Mutating a minibinder against a Roadblock/LAMTOR2 domain-containing protein

The target is a Roadblock/LAMTOR2 domain-containing protein from Roseospira visakhapatnamensis, possibly just one domain of it: MSNLNQNVKVTRVMDAVAVGLTAQNSSVIDMQGFDGVAFILLAGTITDGDLSLKIQQDTVLAFDDDAQDLLGTLATILNANDDDCAIVDIFRPRERFVRAVVVRGGATGAVIDGVLAIQYNGRKRPTVHDSATVAASESHSSPAEGTA

The starting minibinder has 65 residues: SDNPFAMAAPEDQRPMQEVYARLSPAQQIRFVREYQRVLRESPSIREQRRLTRELLAEMRRELLQ

Structure prediction before any mutation:
């Protein structure tokens, strides 16, 4: 069994967002070649309200009015649980294109520290990460002790 | 500054900002909270836009009172 790093594709689909109230759309994930995707929201400080992660799908990359939320995918981090994460895992979405939407509540709002997408059960291996969002990638098997 | 209505359709953003600016502070808080609810709970972009326009119409009626 090879390392996880060669069997999944990791994409940072949302950069950090300063405290505020505006909802944010992630970049779009193309599911071609993969069975599933897990989205991970990294919450920063939640001053008031909450952060909610939900997943949408569409037949087109540009996400038009026909884009649909996926039933049951709303996951909420309350302000008492700031600096935590939420995970929504979609096995075999029915449409080719998926994205995360992060909705911010409250009067002052919250910091978003980012969103990752992890596509798994790929048809082609080893997987290759996109250098646009993954700056360094290493895989090791039983490395010796020494200087890192 | 932060524009809480930036996810609205482009043609709706300016009307929402204009109404917001004329509301009392309590109405402003409620407008934003109701819009945040629309964003969380709408099942599609089409439904989100429809409910956003309904909310905008409700807030306009409150200005006339």
């Amino acid at each position: 069994m090879s390392n996880l790093n060669q069997n999944v594709k990791v994409t940072r689909v949302m950069d950090a967002v300063a405290v505020g109230l505006t909802a944010q759309n992630s970049s779009v994930i193309d599911m071609q070649g993969f069975d599933g995707v897990a989205f991970i929201l990294l919450a920063g400080t939640i001053t008031d309200g909450d952060l909610s992660l939900k997943i949408q799908q569409d037949t087109v990359l540009a996400f038009d009015d026909d884009a649909q939320d996926l039933l049951g995918t709303l996951a909420t981090i309350l302000n008492a649980n700031d600096d935590d994460c939420a995970i929504v895992d979609i096995f075999r979405p029915r449409e080719r294109f998926v994205r995360a939407v992060v909705v911010r509540g409250g009067a002052t709002g919250a910091v978003i520290d980012g969103v990752l997408a992890i596509q798994y059960n790929g048809r082609k291996r080893p997987t290759v990460h996109d250098s646009a969002t993954v700056a360094a990638s290493e895989s090791h098997s039983s490395p010796a002790e020494g200087t890192a | 500054s932060d524009n809480p209505f930036a996810m609205a359709a482009p043609e709706d953003q300016r009307p929402m900002q204009e109404v917001y600016a004329r509301l009392s502070p309590a109405q402003q808080i409620r407008f934003v909270r109701e819009y945040q609810r629309v964003l969380r709970e709408s099942p599609s972009i089409r439904e989100q836009r429809r409910l956003t326009r309904e909310l905008l119409a409700e807030m306009r009626r409150e200005l006339l009172q």

The site combines target strand residues, including S52, K54 and V103, with target loops at G20 to N25, F63 to D69, and G105 to G106. The binder's N-terminal loop meets the first of these loops. Its helix 2 lies against the strands and the glycine pair, while the following loop and helix 3 meet the acidic stretch around target D65.

All structures and binding changes here are computational predictions, not experimental observations. Each design is made from the best one so far, called the baseline, and compared with it.

The first design makes P4->K in the binder's N-terminal loop. With it applied, predicted binding is reduced. Proline and lysine both only graze target L21 and T22, but binder D2 loses its packing against target G20 and L21 and its hydrogen bond to the L21 backbone. The rigid proline may help hold the loop in place, and it stays.

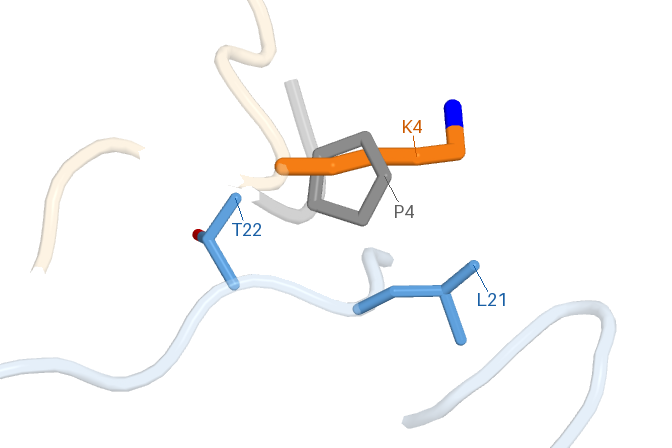
P4->K is shown with the old side chain in gray, the new one in orange, and target L21 and T22 in blue. Throughout, dashed lines are the polar contacts of just the one model drawn; the text goes by what most predictions agree on, which may be fewer bonds.

Next come I45->V and R46->H in helix 3. Relative to the baseline, they are predicted to make a far poorer binder. Binder I45 rests against target D65 and A67, and binder R46 forms a salt bridge with target D66. The variant cannot be placed reliably on the target. Valine is smaller and histidine mostly uncharged, so either could be responsible.

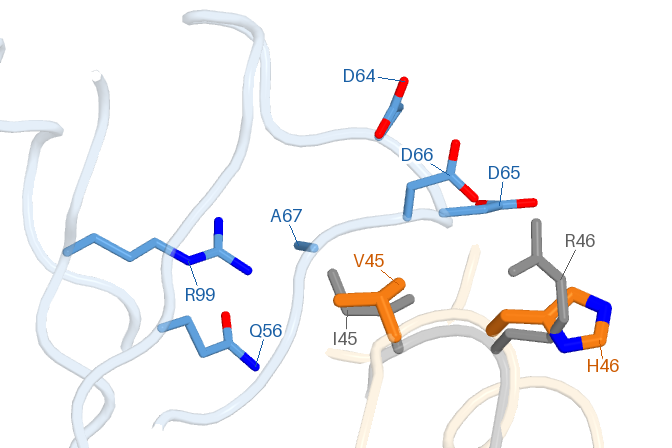
I45->V and R46->H are shown with target Q56, D64 to A67, and R99.

The following design pairs I29->V in helix 2 with P43->R in the loop after it. The expected effect is that binding gets stronger. Position 29 has no lasting target contact before or after, and position 43 keeps its backbone hydrogen bond to target D69, so the contacts do not explain the gain. A positive charge may suit the acidic target loop, but neither mutation is tested alone. Both are carried forward in the new baseline.

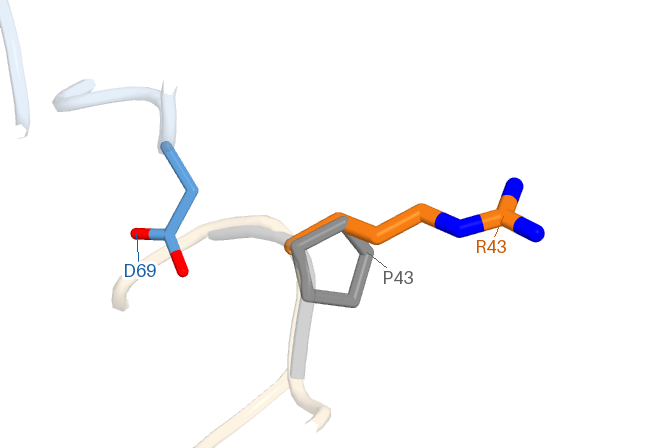
P43->R is shown with target D69.

Versus this baseline, the R46->N variant in helix 3 is predicted to be much the weaker binder. Asparagine keeps the packing and backbone hydrogen bond with target D65 and adds a bond to that backbone, but the salt bridge to target D66 becomes an ordinary hydrogen bond. This suggests that a neutral polar group cannot replace a positive charge beside these aspartates.

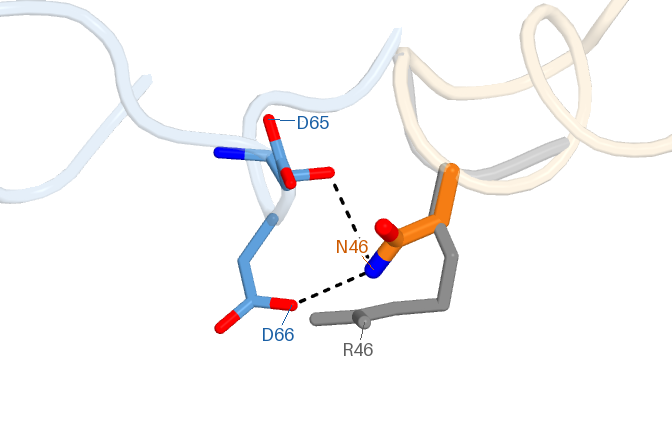
R46->N is shown with target D65 and D66.

With L39->Y applied in helix 2, modelled binding is greatly reduced. The backbone hydrogen bond to target K54 survives, but tyrosine leans on target A23, whereas leucine sits on V103. Binder R40 trades target S52 for L74, binder N3 loses its hydrogen bond to target T22, and binder M7 leaves target N25. The ring is probably too bulky for leucine's place and shifts the surrounding interface.

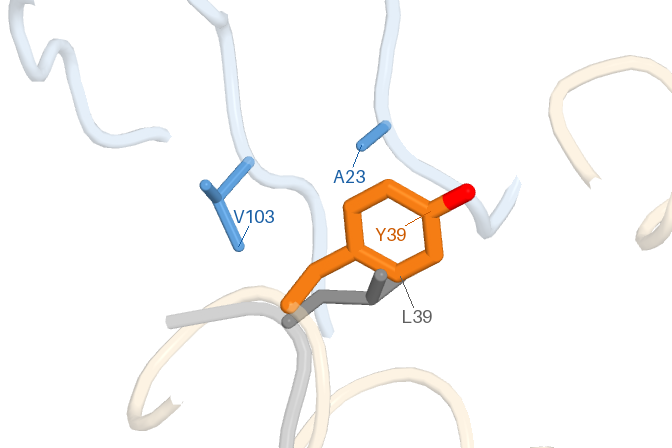
L39->Y is shown with target A23 and V103.

Back in the N-terminal loop, P4->S and M7->I together give a far poorer binder than the baseline in the prediction. Binder P4 only brushes target L21 and T22, while binder M7 lies against target A23 and N25. The variant has no dependable bound structure. Serine may loosen the loop, and branched isoleucine may fit less well than flexible methionine, but their effects cannot be separated.

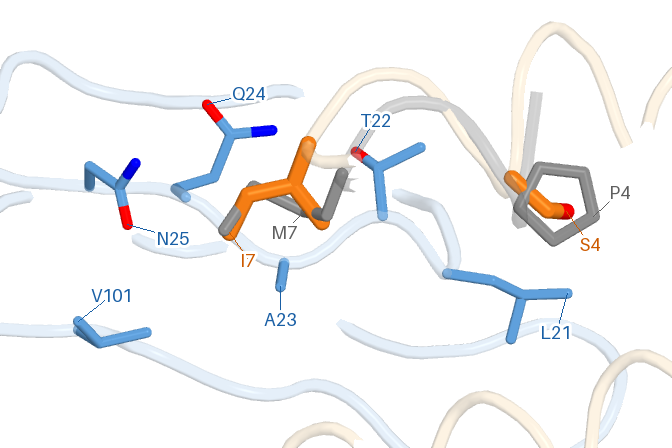
P4->S and M7->I are shown with target L21 to N25 and V101.

The expected effect of R40->L, in helix 2, is that binding gets neither stronger nor weaker. Arginine touches target S52 and V103, and leucine retains only V103. The useful part of this arginine therefore seems to be its hydrocarbon stem, which leucine can imitate. The baseline keeps R40.

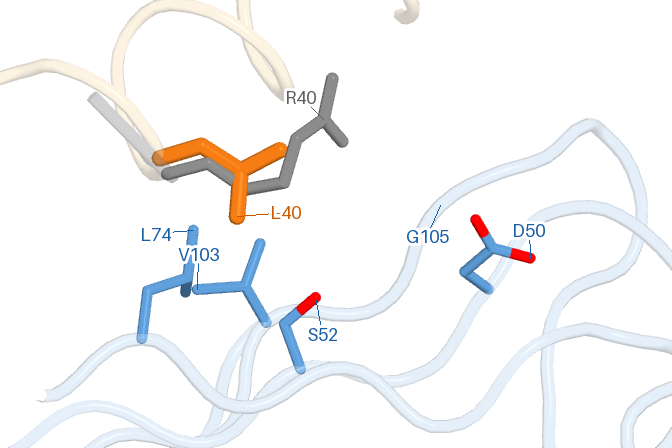
R40->L is shown with target D50, S52, L74, V103 and G105.

S44->R and I45->K change the junction where the binder's loop enters helix 3. Versus the baseline, this variant is computed to be a much weaker binder. Binder S44 normally contacts target Q68, and binder I45 nestles against target D65 and A67, but the model now finds no convincing placement. Either long side chain might disturb this close approach. Adding positive charge near an acidic loop apparently does not guarantee a gain.

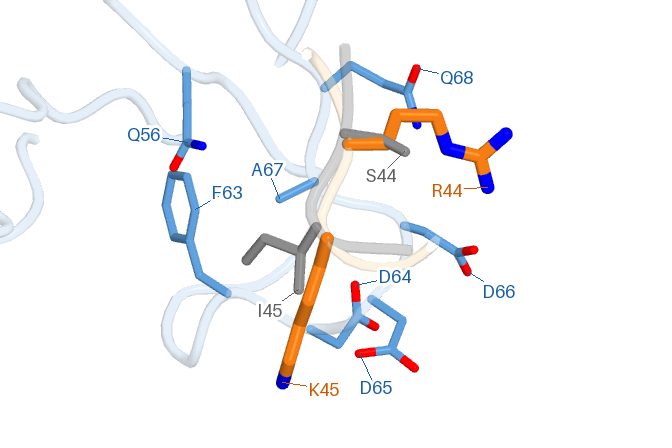
S44->R and I45->K are laid onto the earlier design's pose, with target Q56 and F63 to Q68.

With R46->K applied in helix 3, predicted binding is reduced. Lysine preserves the contacts with target D65 and the salt bridge to D66, although binder R49 stops packing against target D65. The penalty is smaller than with asparagine, which fits a need for positive charge. Arginine's broad, flat guanidinium group may also support the local geometry better than lysine's compact amine.

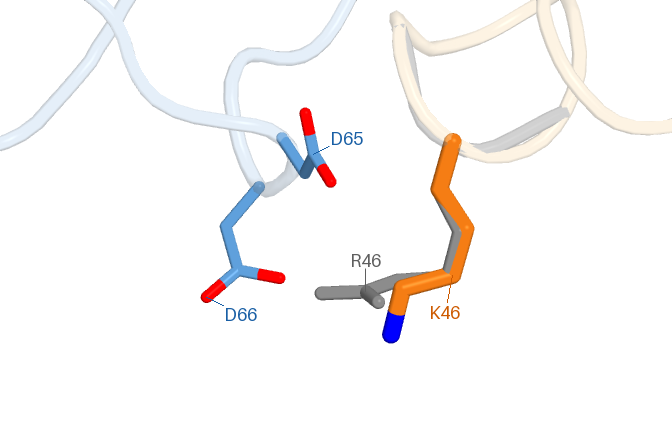
R46->K is shown with target D65 and D66.

Relative to the baseline, R40->Y in helix 2 is predicted to make a far poorer binder. Arginine lies on target S52 and V103, whereas the tyrosine variant's position is too uncertain to assign contacts. Since leucine is tolerated here, lost charge is an unlikely cause. A wide, rigid ring more plausibly fails to fit against the target strands.

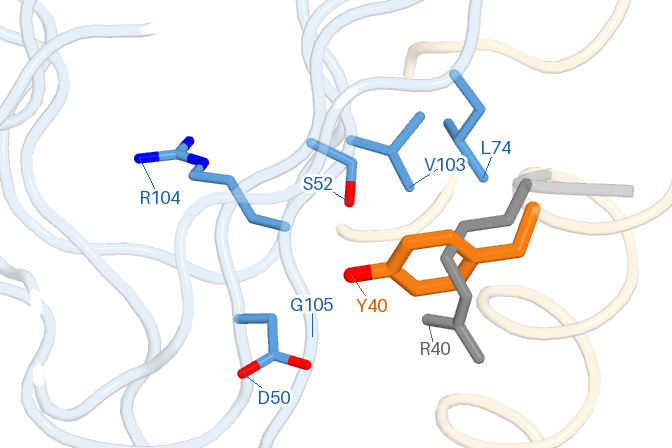
R40->Y is shown with target D50, S52, L74 and V103 to G105.

The expected effect of R60->Q, toward the end of helix 3, is that binding stays about the same. Neither side chain has a persistent contact with the target, so there seems little to gain or lose. The mutation is not carried forward.

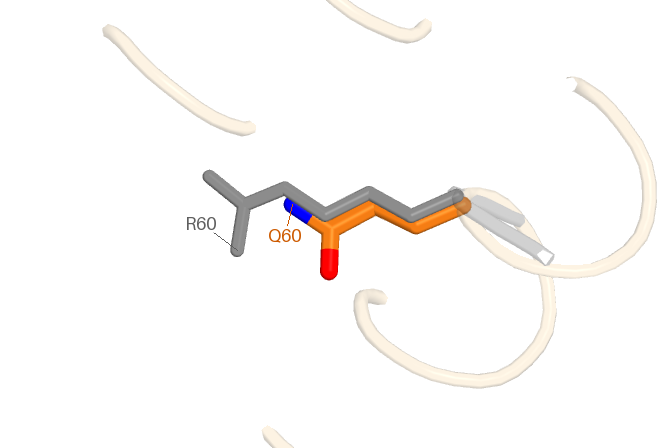
R60->Q is shown with no target residue close enough to draw.

Versus the baseline, the I45->P variant at the start of helix 3 is modelled as much the weaker binder. Besides packing against target D65 and A67, isoleucine shares a backbone hydrogen bond with A67. The variant yields no trustworthy complex. Proline lacks an amide hydrogen and constrains the chain, so it could spoil both the backbone pairing and the packing.

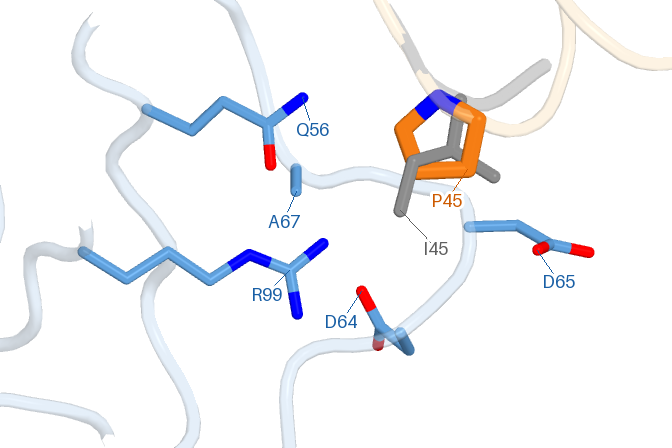
I45->P is shown with target Q56, D64, D65, A67 and R99.

With Q36->E and E41->N applied in helix 2, predicted binding is greatly reduced. Binder Q36 lies over target G105 and hydrogen bonds to the G106 backbone, while binder E41 has no stable contact. The variant cannot be positioned with confidence. Charged glutamate cannot donate a side-chain hydrogen bond as glutamine does, which makes it a suspect, though E41->N could also contribute by weakening the helix.

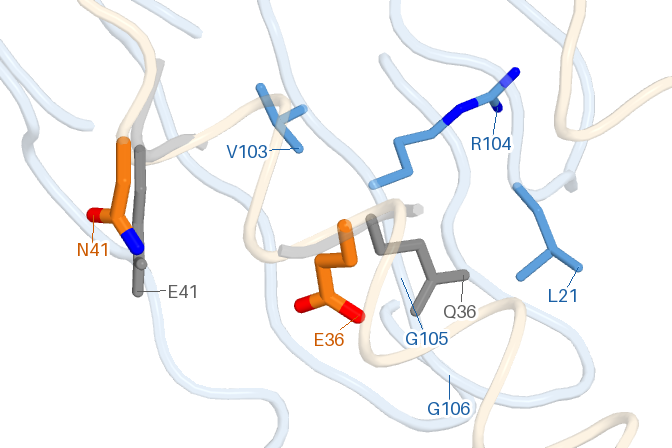
Q36->E and E41->N are shown with target L21 and V103 to G106.

Relative to the baseline, R49->E in helix 3 is expected to make a poorer binder. Arginine rests on target D65 and forms a salt bridge with it, whereas glutamate puts a negative charge beside that aspartate. Binder M7 picks up a contact with target Q24, but this apparently does not offset exchanging attraction for repulsion.

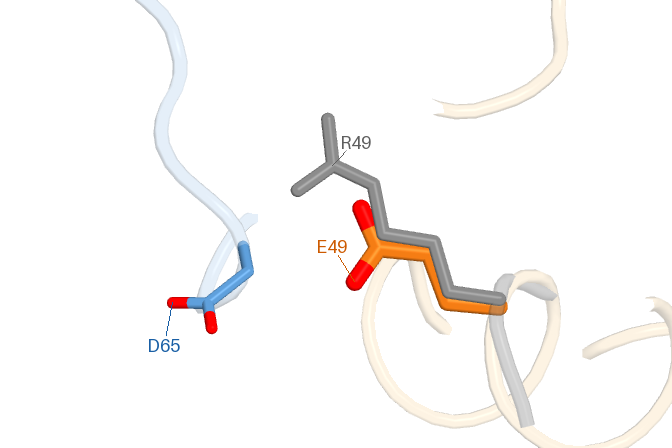
R49->E is shown with target D65.

The predicted effect of A6->V, in the N-terminal loop, is that binding gets weaker. Alanine skims target T22, and valine makes only glancing contact with T22 and A23. Meanwhile, the backbone of binder N3 loses its hydrogen bond to target T22. The branched side chain may distort the loop while adding little useful packing.

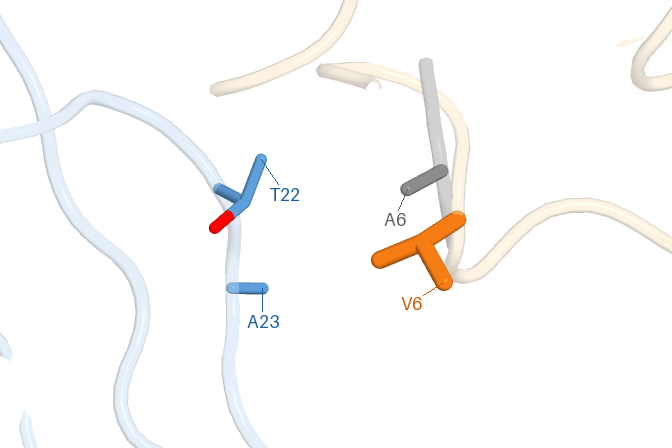
A6->V is shown with target T22 and A23.

Another design combines D2->E in the N-terminal loop with Q36->E in helix 2. Versus the baseline, it is predicted to be a far weaker binder. In the baseline, binder D2 hydrogen bonds to target T22, and binder Q36 to the backbone of target G106. No reliable arrangement emerges for the variant. Both designs containing Q36->E fare badly, which adds to the suspicion, but the longer side chain at position 2 could matter too.

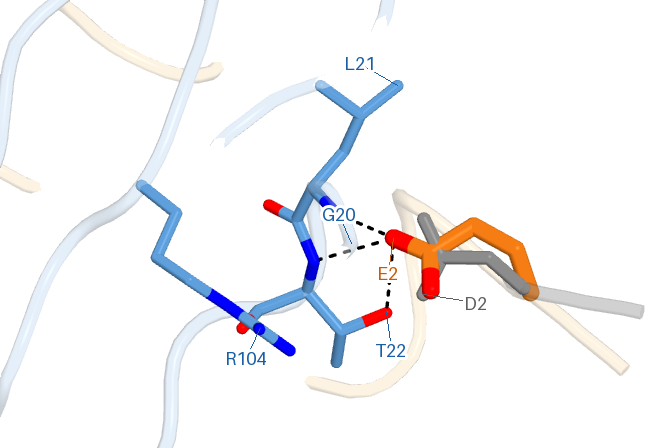
D2->E is shown with target G20, L21, T22 and R104.

With M7->Y applied in the N-terminal loop, predicted binding is enhanced. Tyrosine keeps methionine's packing against target A23 and N25 and adds a hydrogen bond to N25. A ring with a polar tip plausibly suits this partly polar patch. Binder R40 loses touch with target S52, a contact that R40->L already suggests is dispensable. The mutation joins the baseline.

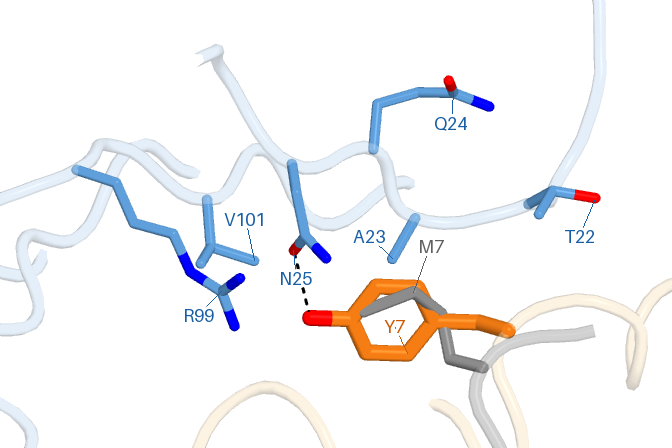
M7->Y is shown with target T22 to N25, R99 and V101.

The best design overall carries M7->Y, I29->V and P43->R. Its interface is modelled with confidence, and it is predicted to bind far better than the starting design. Its sequence is: SDNPFAYAAPEDQRPMQEVYARLSPAQQVRFVREYQRVLRESRSIREQRRLTRELLAEMRRELLQ

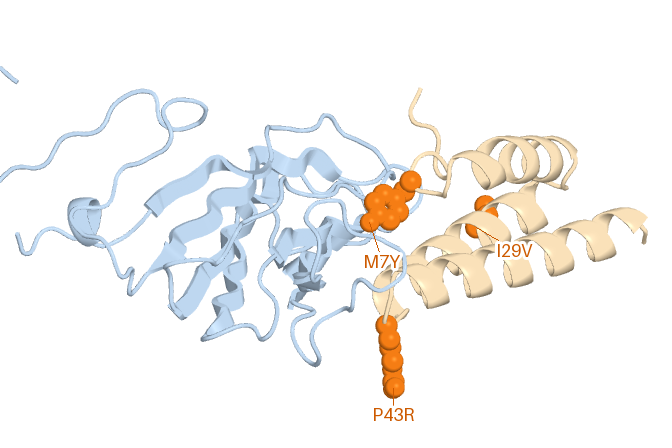
The final complex shows the target in pale blue and the binder in pale orange, with the side chains changed by M7->Y, I29->V and P43->R as orange spheres.

At the target's acidic loop, the predictions favor arginine at binder positions 46 and 49, paired with target D66 and D65 respectively. They also favor backbone hydrogen bonds from binder positions 43, 45 and 46, with S44 and I45 left in place. Against target V103, they prefer leucine at binder position 39 and a nonaromatic chain, arginine or leucine, at 40. Glutamine at 36 appears to suit the target's glycine pair.

In the binder's N-terminal loop, the predictions favor keeping D2, P4 and A6, with tyrosine at 7 to both pack and hydrogen bond against target N25. Elsewhere, binder V29 and R43 are supported only as a pair. The predictions argue against tyrosine at binder position 39 or 40, proline at 45, a neutral residue at 46, an acid at 49 and probably at 36, and mutations that loosen the N-terminal loop's hold on target L21 and T22.